# Side-chain changes in a minibinder for ComN

Our target was the competence protein ComN from Bacillales, represented by a sequence that may cover just one domain.

Target sequence: MSENFNYVEMRDYIEPFLRSKHEEFQLLGIERLSIDDLWDFVLFTIEKKKADKPSRLYQLVNHVMSLSVNDYMNKLRVDMFKGTEIQLTDDLFSSFN

The site was a largely helical surface, and facing it was a minibinder of 63 residues.

Starting binder: SPPLMKALKVYAAIKDGKPPPVSRKDMRELRDYVEELAKEDTAEKVVALYEEIVEVLDEKLAQ

In silico complex, binder last:
Amino acid sequence: MSENFNYVEMRDYIEPFLRSKHEEFQLLGIERLSIDDLWDFVLFTIEKKKADKPSRLYQLVNHVMSLSVNDYMNKLRVDMFKGTEIQLTDDLFSSFN
Amino acid sequence: SPPLMKALKVYAAIKDGKPPPVSRKDMRELRDYVEELAKEDTAEKVVALYEEIVEVLDEKLAQ
Repeated sequence: MSENFNYVEMRDYIEPFLRSKHEEFQLLGIERLSIDDLWDFVLFTIEKKKADKPSRLYQLVNHVMSLSVNDYMNKLRVDMFKGTEIQLTDDLFSSFN
Repeated sequence: SPPLMKALKVYAAIKDGKPPPVSRKDMRELRDYVEELAKEDTAEKVVALYEEIVEVLDEKLAQ
């Protein structure tokens, strides 16, 4: 059992990379995403990886560096379809393309 | 910062047991760059990551 790889603690180690990714997302038009929101997205994408979850610091850094705006947009689209009216979902998706 | 991101890619390759994707000259330059970042930062955990990168690169350069 790996008790030593605590994602919350690892956030502090990788803060410069998380901030760099946050700036990338803001430059590409994701203006309302805070750095905390980005971190929540990172954790969400890790939960999706099942057996391939980062278990070492360098693997977590690689994961963060590989995230794209399109990955985030896909999550927003899925979330809107699951829990929102079609009109709200259509308005949101049209603003992102 | 592009040099930091490249240093991370080299670090990750070495930790995965893969050949570094850069020349020894470039690796030394990246190593020196990260060492300077470690001196400038006050966040203990960020500094610890930078110091681990430098250590891994130094070990590889000694081969």

On ComN, that surface included acidic E9 and D12, aromatic Y13, F17 and Y58, and nonpolar I14, P16, L57, V61 and M65. The binder met it with helices 1 and 3. All the structures and binding outcomes here were predicted, and none was measured.

## 1. Candidate A12->V

We began in the binder's helix 1 with A12->V, which gave a far better predicted binder than the starting design. Alanine had rested against the target's Y58, whereas valine lay against V61 and N62. The binder's Y50 also picked up a contact with the target's P16. A modestly larger nonpolar group probably filled spare room. This candidate became the running best.

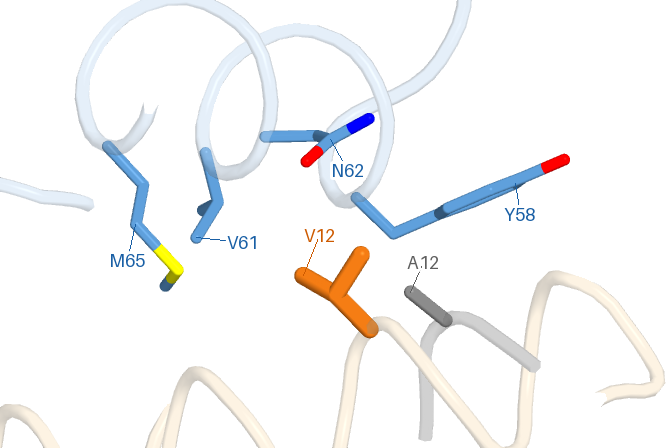
A12->V near the target's Y58, V61, N62 and M65, with the old side chain gray, the new one orange and target residues blue. Dashes in these pictures mark polar contacts in a single prediction; the description keeps to bonds found in a majority of the models.

## 2. Candidate Y11->F and K45->N

Next came Y11->F in helix 1 with K45->N in helix 3, and the computed verdict was strongly detrimental. The binder's Y11 had leaned on the target's Y58, while K45 had formed salt bridges to the target's E9 and D12 and packed against D12 and Y13. The variant could not be placed reliably on ComN. Losing the positive charge was a plausible cause, but the tyrosine hydroxyl went at the same time. Neither change was kept.

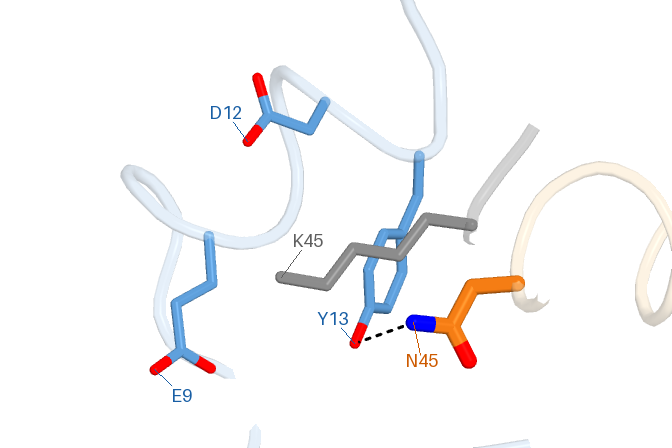
K45->N beside the target's E9, D12 and Y13.

## 3. Candidate D16->E and L49->R

D16->E in helix 1 and L49->R in helix 3 added up to a large predicted setback. D16 had touched the target's Y58, and L49 had nestled against its I14 and L57. Afterwards, no convincing bound arrangement emerged. A charged arginine on a nonpolar patch looked the likelier culprit, although this pair could not settle that. The running best stood.

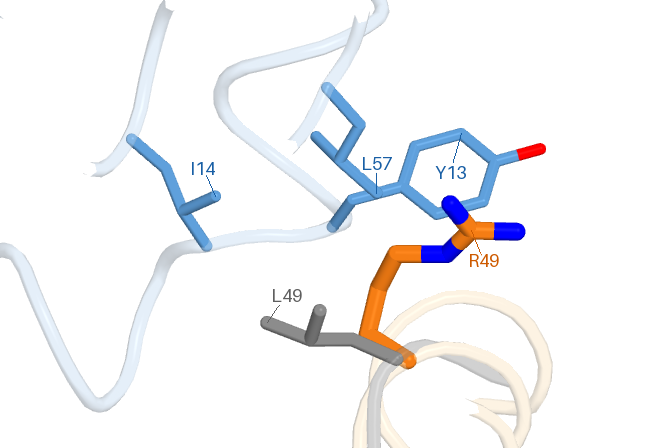
L49->R, with the variant laid onto the earlier design's pose, near the target's Y13, I14 and L57.

## 4. Candidate V12->W

With V12->W in helix 1, the design was predicted to bind ComN far worse than the running best. Valine had fitted against the target's V61 and N62, but the tryptophan variant had no dependable placement. The space that favored valine over alanine was presumably too small for a double ring. Valine stayed.

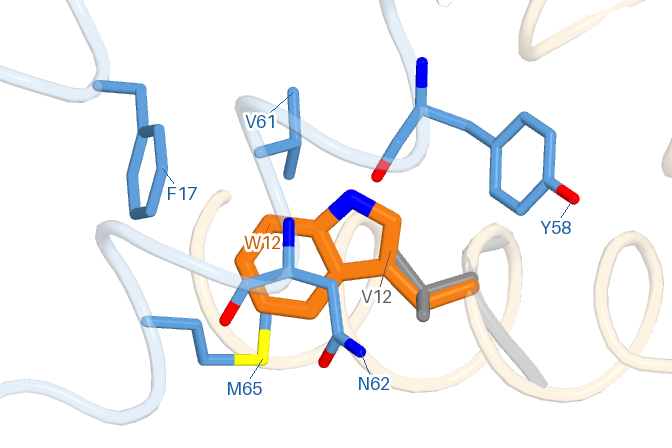
V12->W, superimposed on the earlier pose, with the target's F17, Y58, V61, N62 and M65.

## 5. Candidate L49->D

L49->D, in helix 3, was assessed alone and predicted to be very harmful. Where leucine had sat against the target's I14 and L57, there was now no trustworthy interface to inspect. Both charges had by then appeared here in poor candidates, which suggested a need for nonpolar packing: taking a charged group out of water is costly without a partner. Leucine was retained.

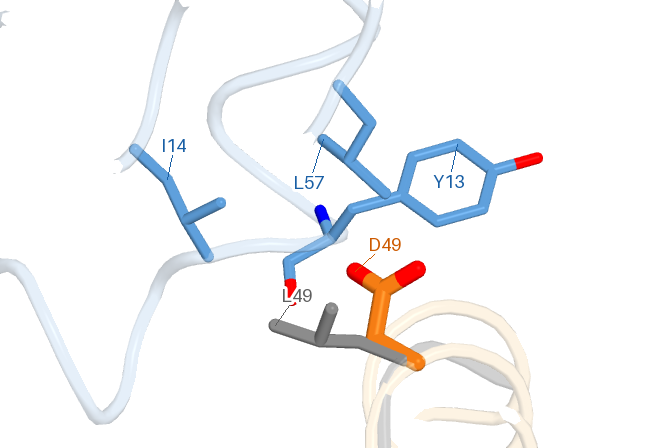
L49->D, overlaid on the earlier pose, beside the target's Y13, I14 and L57.

## 6. Candidate K15->M and D16->Q

For K15->M and D16->Q, neighbors in helix 1, the prediction was an improvement. Lysine had packed against the target's Y58 while holding its positive charge near the target's R56. Methionine kept the ring contact, perhaps preserving lysine's reach without the repulsion.

At binder position 16, aspartate had also lain against Y58, whereas glutamine only grazed the target's Y58 and N62. Elsewhere, the binder's K45 gained packing against the target's E9. The credit could not be divided, and both changes entered the running best.

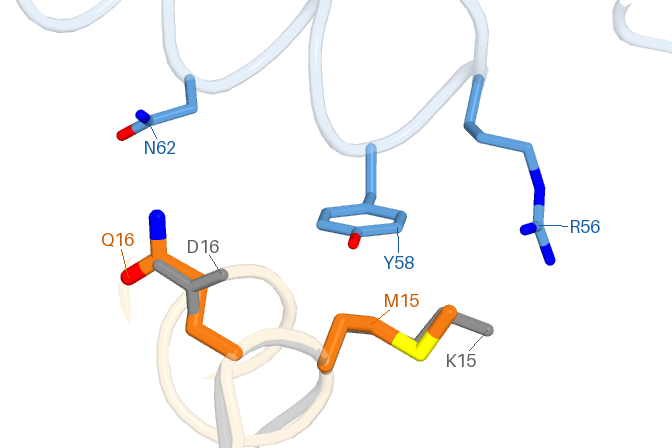
K15->M and D16->Q near the target's R56, Y58 and N62.

## 7. Candidate M5->N and K45->Y

Combining M5->N in helix 1 with K45->Y in helix 3 gave a worse predicted binder than the running best. Position 5 traded packing against the target's F17 and S20 for a hydrogen bond to S20, while the binder's S1 lost its backbone hydrogen bond to that serine. Tyrosine at 45 still touched the target's D12 and Y13, but the salt bridges to E9 and D12 were gone. Either change could have been responsible, and both were dropped.

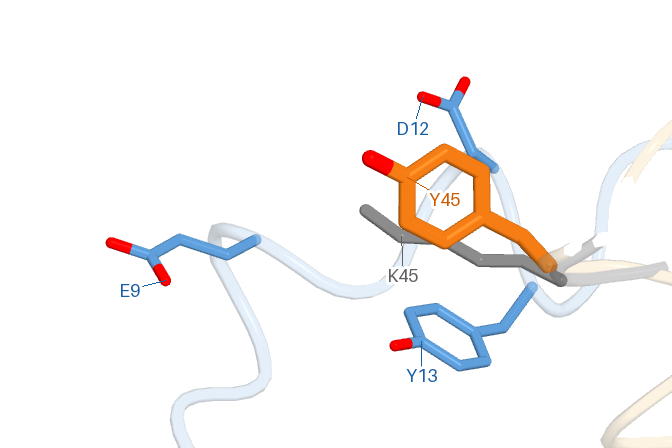
K45->Y with the target's E9, D12 and Y13.

## 8. Candidate M15->V

The computed verdict on M15->V, in helix 1, was heavily unfavorable. Valine still met the target's Y58, as methionine had, but the binder's V12, K45 and A48 lost their packing against the target's V61, E9 and Y13, respectively. A short, branched side chain may have reached the ring only by shifting the whole binder. Being uncharged was apparently not enough here, and methionine remained.

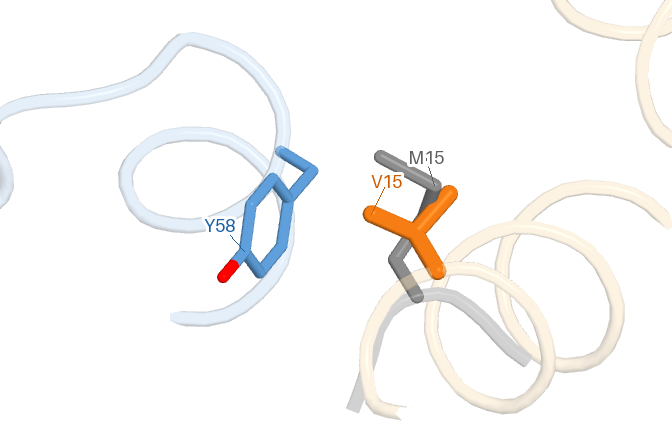
M15->V beside the target's Y58.

## 9. Candidate L8->G

L8->G, also in helix 1, amounted to a predicted improvement. Leucine had pressed against the target's F17 and V61, while glycine merely brushed F17 and M65. The binder's L4 gained packing against the target's F17, and its M5 and V12 reached the target's M65. In exchange, the binder's M5, V12 and K45 gave up packing against F17, V61 and E9, respectively.

Glycine usually destabilizes a helix, but removing bulk here may have let its neighbors settle more comfortably. The change joined the running best.

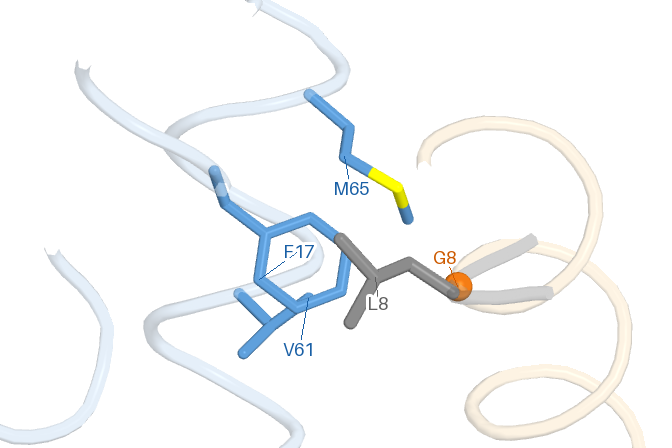
L8->G near the target's F17, V61 and M65.

## 10. Candidate K18->G and M27->V

With K18->G in a loop and M27->V in helix 2, the design was expected to bind about as well as the running best. Neither position had a lasting contact with ComN before or after, which probably explained the indifference. The binder's V12 lost its contact with the target's M65 at no evident cost. The changes were not carried forward.

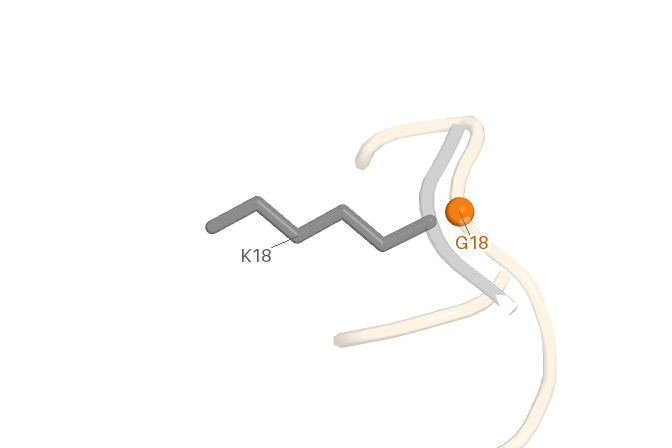
K18->G, with no target residue close enough to draw.

## 11. Candidate L4->F and Y11->A

L4->F and Y11->A, both in helix 1, were judged severely detrimental in the prediction. L4 had rested on the target's P16 and F17, and Y11 on its Y58. The variant yielded no reliable complex. Crowding at position 4, loss of the ring at 11, or both could have accounted for that. The running best was unchanged.

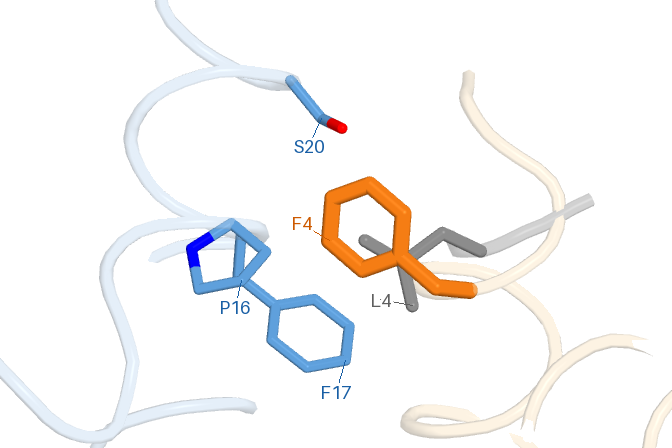
L4->F, laid onto the earlier pose, near the target's P16, F17 and S20.

## 12. Candidate L4->V

At the same helix 1 position, L4->V came out as a roughly neutral change in predicted binding. Leucine had touched the target's P16 and F17, and valine kept only F17. A smaller nonpolar group seemed sufficient, but with no clear gain, leucine stayed.

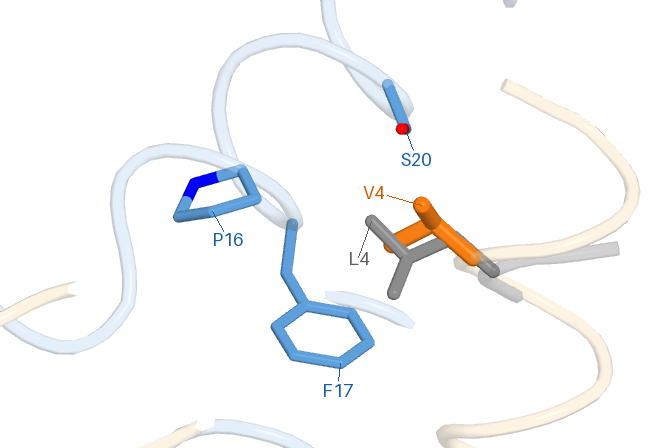
L4->V with the target's P16, F17 and S20.

## 13. Candidate I53->D

In helix 3, I53->D made a far worse predicted binder than the running best. Isoleucine had packed against the target's F17, while aspartate held no consistent contact with ComN. A short, charged side chain was probably a poor partner for that nonpolar ring. Isoleucine was kept.

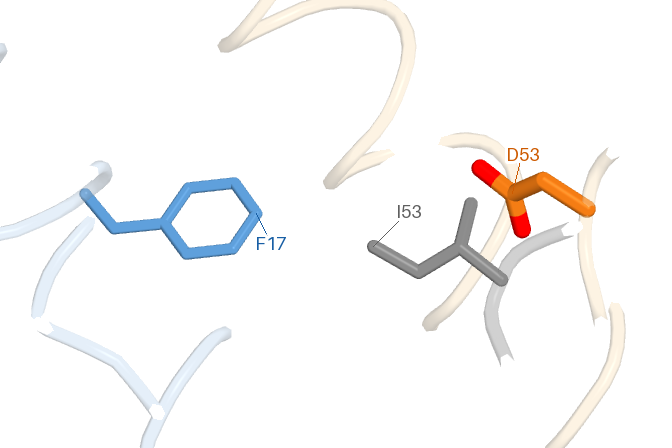
I53->D beside the target's F17.

## 14. Candidate Y50->W

The computed verdict on Y50->W, in helix 3, was that it mattered little. Tyrosine had lain against the target's P16, and tryptophan touched both P16 and F17. Aromatic rings often pack well on proline, and either seemed to serve. The extra contact brought no clear benefit, so tyrosine remained.

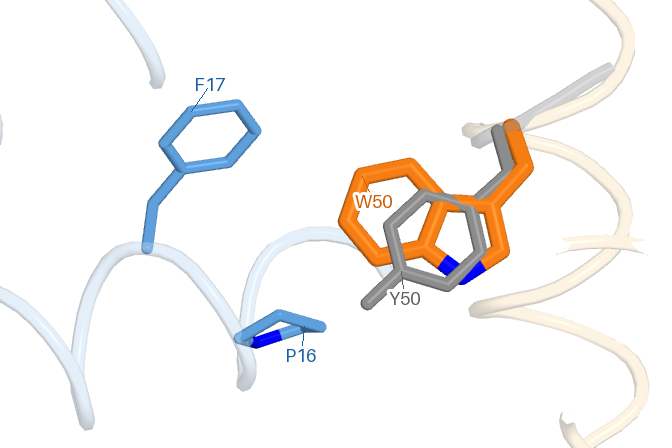
Y50->W near the target's P16 and F17.

## 15. Candidate K6->R and E35->D

Taken together, K6->R in helix 1 and E35->D in helix 2 were predicted to be about neutral. Both preserved charge, and neither position engaged ComN steadily in either form, so the interface probably had little to respond to. Neither was adopted.

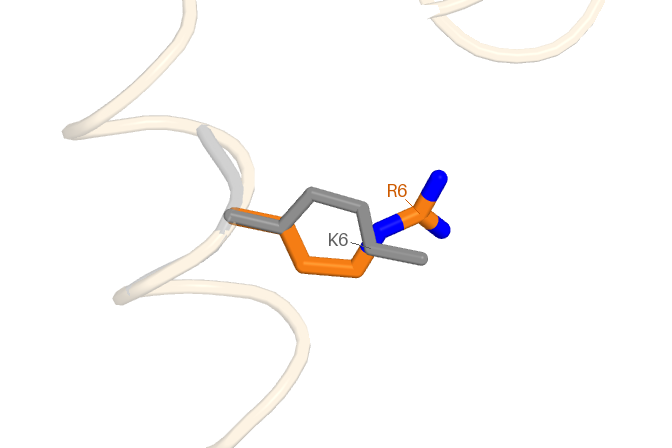
K6->R, with no target residue near enough to show.

## 16. Candidate S1->L

With S1->L, in the binder's opening loop, predicted binding was about as good as that of the running best. Serine had made a backbone hydrogen bond to the target's S20, whereas leucine made no persistent contact. That bond at the chain's tip appeared dispensable. The running best stood.

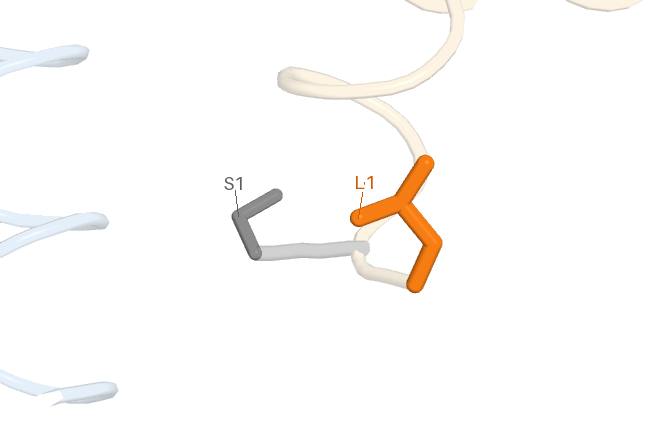
S1->L, with the old binder laid onto the new pose and no target residue close enough to draw.

## What the predictions favored

The best design overall was candidate 9, carrying L8->G, A12->V, K15->M and D16->Q. It was predicted to bind far better than the start, and its interface was modelled with confidence.

Final binder: SPPLMKAGKVYVAIMQGKPPPVSRKDMRELRDYVEELAKEDTAEKVVALYEEIVEVLDEKLAQ

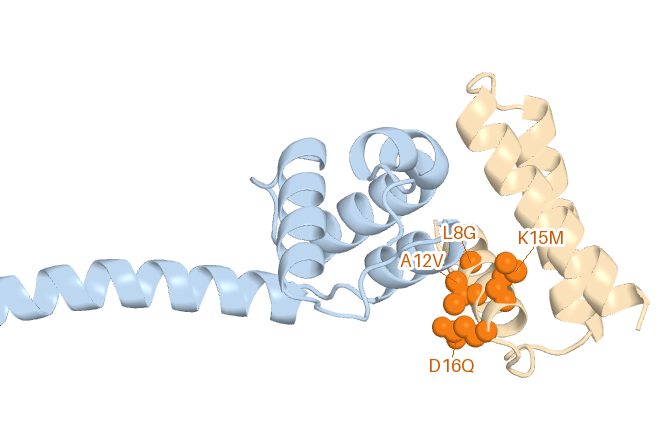
The whole final complex, with ComN pale blue, the binder pale orange and side chains that differ from the start as orange spheres.

So what did ComN want? On the binder's helix 3, the predictions favored nonpolar side chains: L49 against the target's Y13, I14 and F17, and I53 against its F17. Aspartate at either position was very costly. The binder's V46 and Y50 covered the target's P16, with tryptophan about as good at 50. A positive K45, paired with the target's E9 and D12, also looked valuable, although it was never changed alone.

On helix 1, the predictions favored careful sizing. Glycine beat leucine at 8, valine at 12 suited the target's N62 and M65, and the long, uncharged methionine at 15 suited its Y58. Position 4 accepted leucine or valine against the target's F17. The binder's Y11, on the target's Y58, and M5, on its S20 and M65, seemed worth preserving, though the evidence for them, as for Q16, came only from paired changes.

The things to avoid, by these predictions, were charge against the nonpolar patch, a bulky ring at binder position 12 and a short, branched side chain at 15.